The target is a bacterial bifunctional hydroxymethylpyrimidine kinase/phosphomethylpyrimidine kinase.

Target sequence: MSTIVTLSIAGSDPSGGAGIQADLKTFSALGAYGTAAITALTSQNTLGVTGVHPVAPEVVRQQLDTLADDVRIDAVKIGM

Starting nanobody, numbered sequentially along the chain: EVQLVESGGGLVQAGGSLRLSCVASGIGASLVFMAWYRQPPGNERDWVATIVLNVLKYADSVKGRFTVSRDNAKNTLYLQMNSLEPEDTATYYCWDDLEEIWGQGTLVTVSS

Co-folded model of the target and the binder:
């Protein structure tokens, strides 16, 4: 038996309500092995966002290339 | 600094096939997160397909007729278009989702 491997390409939300944090929680609840590539860092809570720091495209690409060297991805969720 | 150049467009009769190419160049060019779009005459660009790593997604209108593939050694993304219909007439663009860069487009005209 094999577990479905999922990938979230999205920003990081430290509040856990959105972004890769929410996606990974959802993947785990559905029994999938979740992975992530971070496109931005946010400073946010449940009420608002005080900072957004985009990850440079070459760094996002490096995350994806490194992950793909070892991990086969079955499904992708694309966020912000 | 990444640049995308599409080619392979042309005039083809309905029912025919074409293969489009998108060559990526520039330092660190990689085809890990790419898409094809098309712009029919007088209309907005419509999404056609996306490739992320080894995962492929297609618009319903092209499923089963179009296939995306990639040759990493040549830094080239392909769109194989089969069973073409006049409604597929459009300028086709490749899009790098990470760099947010368009190619210049290649025109496909499908005649009945």
């Amino acid at each position: 038996m094999s577990t479905i491997v999922t990938l979230s390409i999205a920003g990081s939300d430290p509040s856990g309500g959105a972004g890769i944090q929410a996606d990974l929680k959802t993947f785990s609840a559905l029994g999938a092995y979740g992975t992530a590539a971070i496109t931005a860092l946010t400073s946010q809570n449940t009420l608002g966002v005080t900072g957004v720091h985009p990850v440079a495209p070459e760094v996002v690409r490096q995350q994806l290339d490194t992950l793909a060297d070892d991990v086969r991805i079955d499904a992708v969720k694309i966020g912000m | 600094e990444v640049q995308l150049v599409e080619s392979g467009g042309g005039l083809v009769q309905a029912g025919g096939s074409l293969r489009l190419s998108c060559v990526a160049s520039g330092i660190g060019a990689s085809l890990v997160f790419m898409a094809w779009y098309r712009q029919p005459p007088g209309n907005e660009r419509d999404w056609v397909a996306t490739i992320v790593l080894n995962v492929l997604k297609y618009a319903d209108s092209v499923k089963g007729r179009f296939t995306v593939s990639r040759d990493n050694a040549k830094n080239t993304l392909y769109l194989q278009m089969n069973s073409l219909e006049p409604e597929d007439t459009a300028t086709y663009y490749c899009w790098d989702d990470l760099e947010e860069i368009w190619g210049q487009g290649t025109l496909v005209t499908v005649s009945s």

Every structure described here, and every gain, loss or tie, is estimated by computation rather than measured.

The first mutant combines V55L and E99L. In the starting nanobody, which serves as the baseline, Val55 of CDR2 rests on target Ile73 and Val76, while Glu99 of CDR3 just reaches target Pro57. The mutant underperforms in silico by a wide margin and yields no reliable model of the complex. Leucine may fit the site of Val55 poorly, or the lost charge may matter, but the two effects cannot be separated.

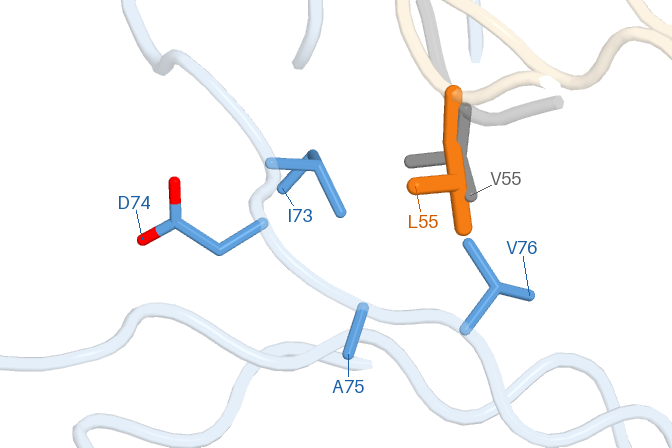
V55L beside target Ile73 to Val76, with the old side chain gray, the new one orange and target residues blue. The close-ups each come from a single predicted structure, whose polar contacts are dashed; the description keeps to bonds found in a majority of the models.

The next mutant carries V32I, F33N and L53N. In CDR1, Val32 touches target Leu64, and Phe33 lies against target Ile9 and Ile78; Leu53 of CDR2 covers target Leu64 and Ala68. This combination badly underperforms, with no dependable pose. Two large hydrophobic side chains have become polar amides, which are probably costly to bury against an aliphatic surface.

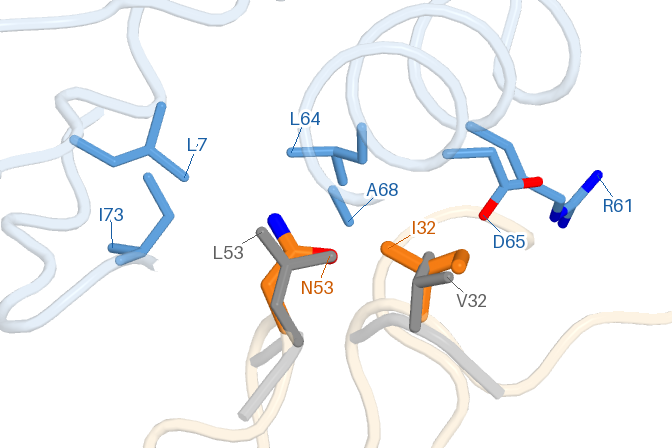
L53N and V32I, laid onto the baseline pose, near target Leu64 and Ala68.

V55L is then paired with L98V, which shortens a CDR3 side chain lying on target Val60 and Arg61. The result falls far below the baseline, and the nanobody cannot be placed with confidence. Both mutations preserve hydrophobicity, so shape may be the difficulty: valine branches next to the backbone, whereas leucine branches one carbon farther out.

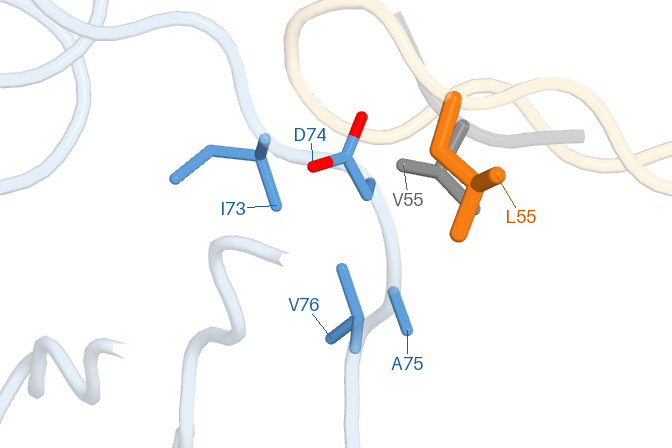
V55L against target Ile73, Asp74, Ala75 and Val76.

L53S and N54K alter neighbors in CDR2. Leu53 contacts the target helix at Leu64 and Ala68, while Asn54 has no lasting contact. Together they underperform severely, leaving the binding mode unresolved. Serine is too small and polar to cover the same surface, making it the likelier cause, although lysine is not tested alone.

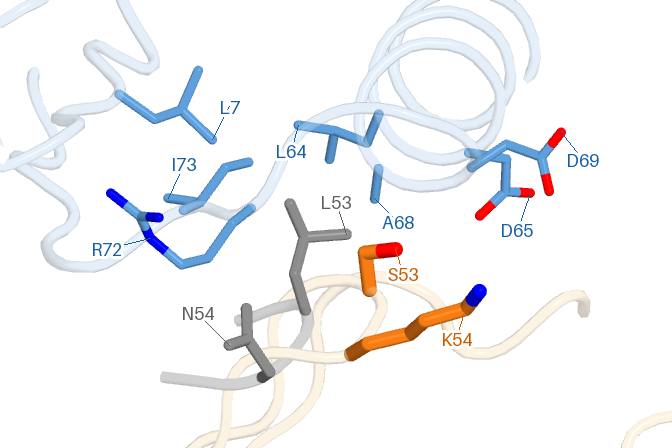
L53S and N54K near target Leu64, Ala68 and Ile73.

F33K, N54W and V55Y replace the ring on target Ile9 and Ile78, the unengaged asparagine, and the valine on target Ile73 and Val76. In silico, the mutant trails far behind, and no credible complex emerges. A charge on a hydrophobic patch and a pair of bulky aromatics in CDR2 are both plausible liabilities.

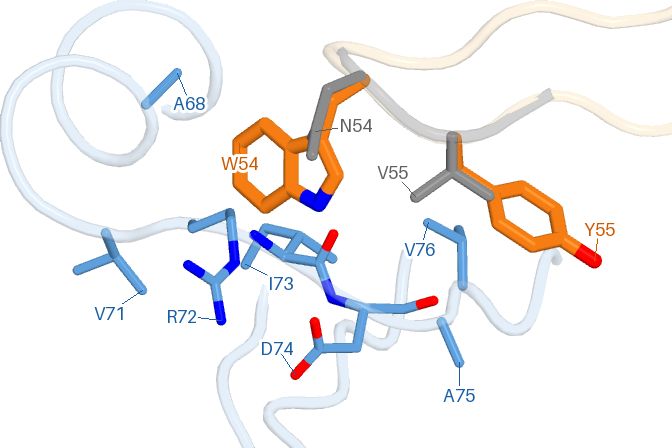
V55Y and N54W, laid onto the baseline pose, alongside target Arg72 to Val76.

Another mutant brings together S30N, V55I and D96E. Ser30 of CDR1 leans on target Arg61, Val55 sits on target Ile73 and Val76, and Asp96 of CDR3 has no regular partner. Performance is essentially unchanged, so the baseline stays. Asn30 hydrogen-bonds to target Asp65, Ile55 adds contact with target Asp74, and both Glu96, through a salt bridge, and the nanobody's Ile27 engage target Arg61. The new polar interactions may merely repay the cost of shedding water. Isoleucine, which branches like valine, appears tolerable at position 55 in this setting.

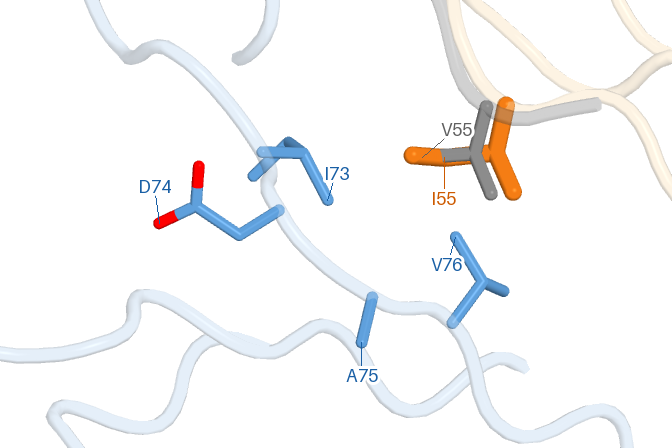
V55I next to target Ile73, Asp74 and Val76.

N54K is next combined with K57M. Asn54 makes no steady contact, whereas Lys57, also in CDR2, donates a hydrogen bond to the backbone of target Val76. This mutant outperforms in silico and becomes the baseline. Lys54 remains unengaged, and Met57 only grazes target Val76 and Ile78. An uncharged side chain may suit the edge of this hydrophobic strand, though such light contact explains little and neither mutation is isolated.

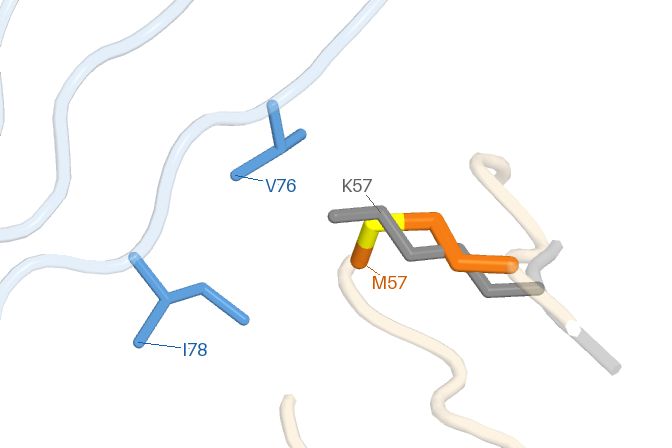
K57M beside target Val76 and Ile78.

On that background come A29S, V32Y and K54N. Neither Ala29 of CDR1 nor Lys54 holds a target contact, while Val32 rests on target Leu64. The trio underperforms and is set aside. Ser29 brushes target Arg61, Tyr32 lies on target Asp65, and Asn54 finds no partner. Elsewhere, the nanobody loses a backbone hydrogen bond from Gly28 to target Arg61 and the contact between Leu53 and target Ala68, suggesting that its loops sit less snugly on the helix.

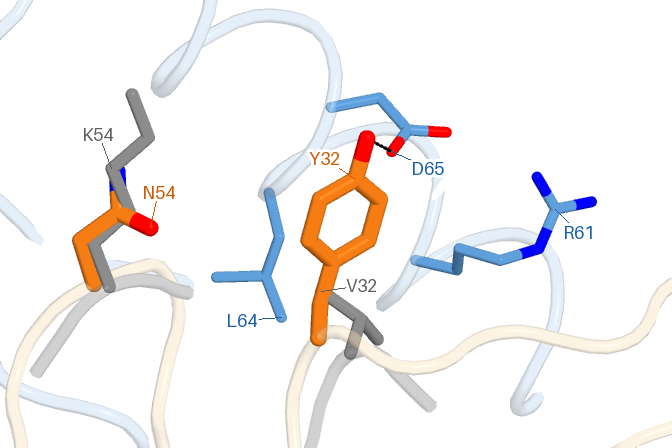
V32Y and K54N, shown with target Arg61, Leu64 and Asp65.

V32Y and K54N also appear with D97P, which replaces a CDR3 aspartate that has no persistent target contact. This version outperforms the baseline and takes its place, carrying K57M forward. Tyr32 now spans target Asp65 and Ala68, and Asn54 hydrogen-bonds to the backbone of target Ile73. The nanobody's Val52 gains target Ile9, Leu53 gains target Leu67, and Asp96 forms a salt bridge with target Arg61.

Pro97 itself has no steady contact, but it may stiffen CDR3 in a useful shape. Since this mutant differs from the previous one only at positions 29 and 97, the reversal reflects having proline, keeping alanine, or both.

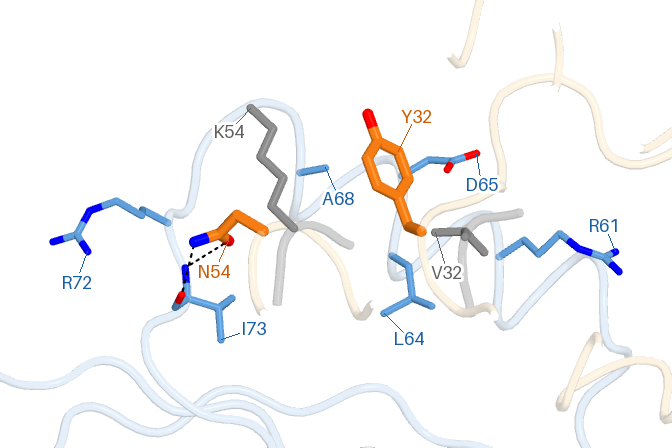
V32Y and K54N with target Asp65, Ala68 and Ile73.

F33M, V55I and E99W follow. Phe33 covers target Ile9 and Ile78, and Val55 adjoins target Val76. Glu99 now packs against target Pro57 and Arg61 and forms a salt bridge with the latter, despite lying near the like-charged target Glu58. The mutant underperforms sharply and has no trustworthy pose. Because V55I was tolerated in an earlier combination, suspicion falls mainly on the loss of the rigid ring or the salt bridge.

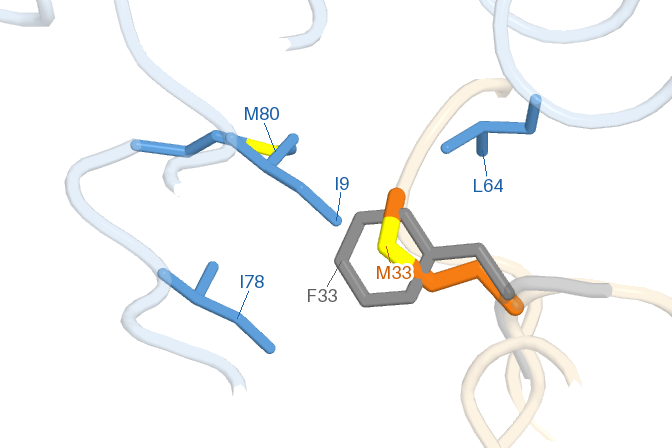
F33M among target Ile9, Leu64, Ile78 and Met80.

L53F is tested alone, at a leucine that contacts target Leu64, Leu67 and Ala68. It performs far worse in silico, with no convincing placement on the target. Hydrophobicity is evidently insufficient here. Considered with the asparagine and serine mutants, this suggests a site that needs nonpolar bulk but cannot accommodate a broad, flat ring.

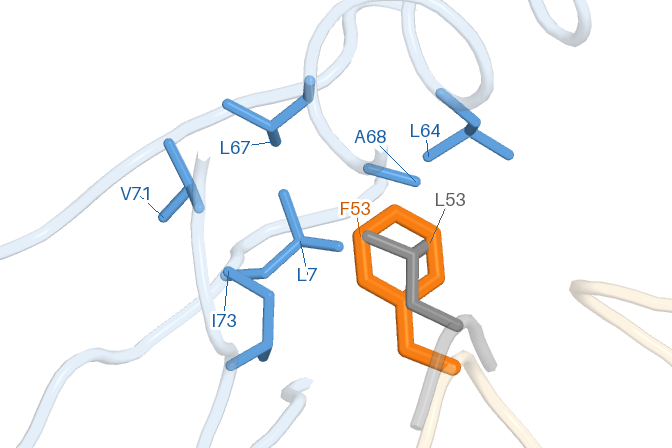
L53F near target Leu64, Leu67 and Ala68.

S30R and F33D introduce opposite charges into CDR1. Ser30 touches target Arg61 and hydrogen-bonds to target Asp65, while Phe33 rests on target Ile9 and Ile78. A steep drop follows, and the complex is no longer modelled reliably. Aspartate would put a carboxylate against hydrocarbon, and the new arginine could be repelled by target Arg61; either might account for the result.

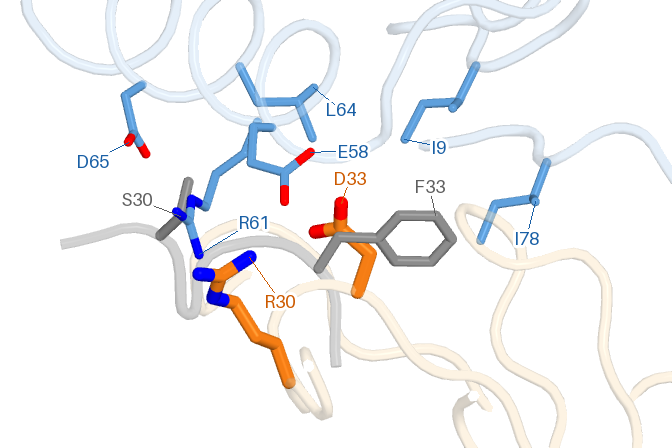
F33D and S30R with target Ile9, Arg61, Asp65 and Ile78.

The single mutation D96L removes the salt bridge between Asp96 and target Arg61. It outperforms in silico, and Leu96 joins the baseline. The leucine barely reaches that arginine, but Phe33 gains a backbone hydrogen bond to it, and Glu99 no longer sits close to target Glu58. The benefit is therefore probably indirect: a nonpolar residue may settle the loops into a better arrangement. A salt bridge need not be the best use of a position.

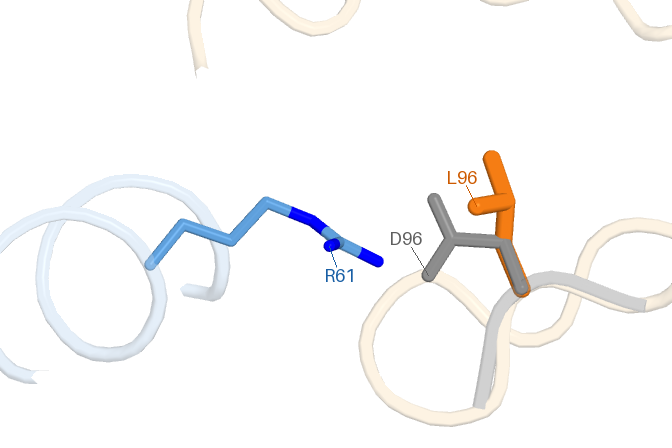
D96L beside target Arg61.

T50S and L98T each trim a side chain. Thr50 of CDR2 skims target Ile78, whereas Leu98 nestles among target Pro57, Val60, Arg61 and Met80. The pair underperforms heavily, without a well-defined pose. Leu98 has much more packing to lose, so the shorter, more polar threonine is the stronger suspect.

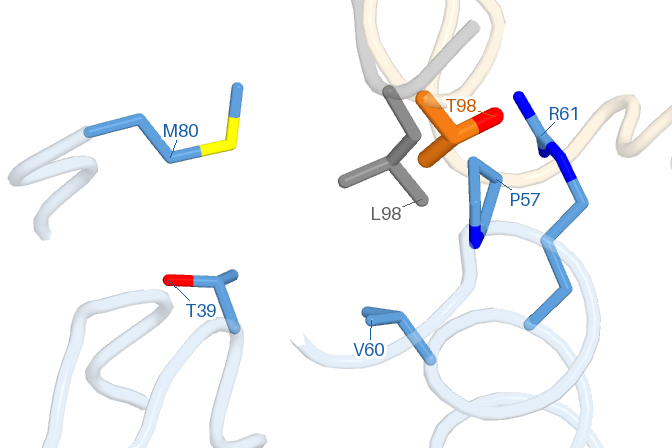
L98T, laid onto the baseline pose, among target Pro57, Val60, Arg61 and Met80.

L96Q substitutes a polar amide for the leucine that lightly touches target Arg61. This one change leaves the mutant far behind the baseline. Gln96 makes no stable contact, and target Arg61 loses both its packing with the nanobody's Ile27 and Ala29 and its hydrogen bond to the Phe33 backbone. Glu99 again approaches target Glu58. As glutamine is neutral, the advantage of leucine seems to involve its nonpolar character or shape, beyond simply removing a charge.

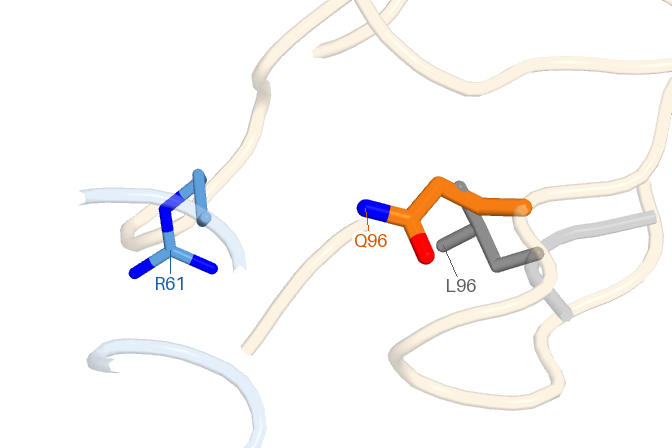
L96Q next to target Arg61.

S30I is combined with L98D. Ser30 now only brushes target Arg61 and Asp65, while Leu98 remains set among target Pro57, Val60, Arg61 and Met80. The mutant greatly underperforms, and its position on the target is uncertain. Even with an arginine nearby, aspartate probably cannot replace leucine's packing, although Ile30 may share the blame.

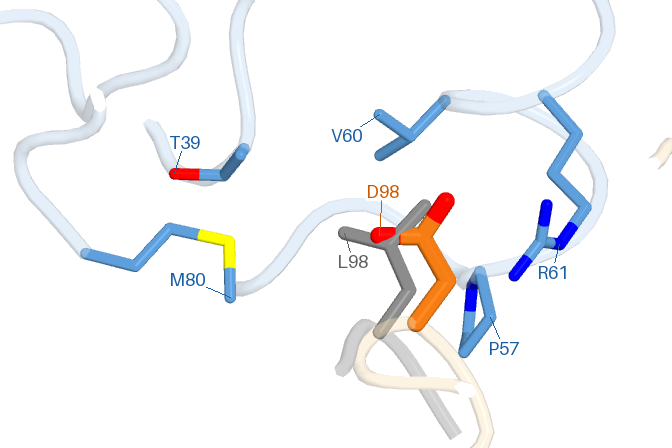
L98D, laid onto the baseline pose, with target Pro57, Val60, Arg61 and Met80.

Y32V, F33Y and V55Y alter both CDR1 and CDR2. Tyr32 lies on target Asp65 and Ala68, Phe33 on target Ile9, Ile78 and Met80, and Val55 on target Ile73, Asp74 and Val76. In silico, this mutant underperforms by a large margin. Val32 returns to target Leu64, which Tyr33 also touches while keeping the backbone bond to target Arg61. Tyr55 trades target Ile73 for Ala75, and Ser30 gains a hydrogen bond to target Asp65. However, neither Tyr33 nor Leu98 reaches target Met80, and Ala29 leaves target Arg61. The added bulk may displace the nanobody, but no single mutation can be held responsible.

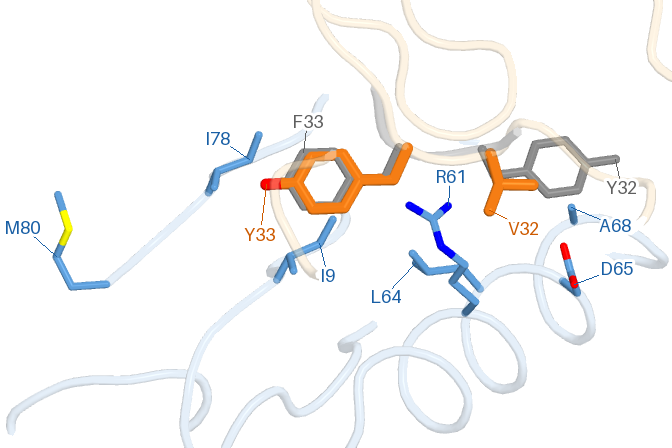
F33Y and Y32V with target Ile9, Leu64, Asp65, Ile78 and Met80.

The best design overall is thus the baseline established by D96L. It differs from the start by V32Y, K57M, D96L and D97P, far outperforms it in silico, and has a confidently predicted interface.

Final sequence: EVQLVESGGGLVQAGGSLRLSCVASGIGASLYFMAWYRQPPGNERDWVATIVLNVLMYADSVKGRFTVSRDNAKNTLYLQMNSLEPEDTATYYCWLPLEEIWGQGTLVTVSS

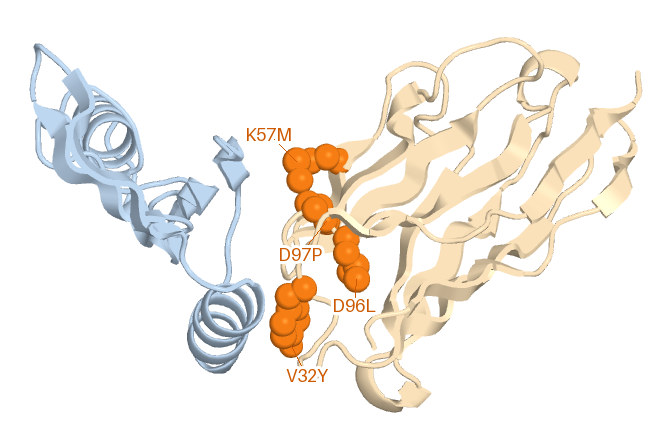
The whole final complex, with the target pale blue, the nanobody pale orange and side chains that differ from the start as orange spheres.

The predictions favor a binder that covers this target's hydrophobic helix and strand surfaces with closely fitting side chains. Phe33 supplies a nonpolar ring for target Ile9, Ile78 and Met80. Leucine suits position 53, against target Leu64, Leu67 and Ala68, and position 98, against target Pro57, Val60, Arg61 and Met80. Compact valines at 52 and 55 cover the region around target Val76.

Around this core, the models favor Tyr32 over target Asp65 and Ala68, Asn54 bonding to the backbone of target Ile73, and Glu99 pairing with target Arg61, which Ile27, Ala29 and the Phe33 backbone also engage. Leucine is preferred to aspartate or glutamine at 96, while Met57 and Pro97 are supported only in combination with other mutations. The changes to avoid are polar or charged residues at 33, 53 and 98, shortening Leu98, and an aromatic ring at 53 or 55, with the caution that only L53F among these was tested alone.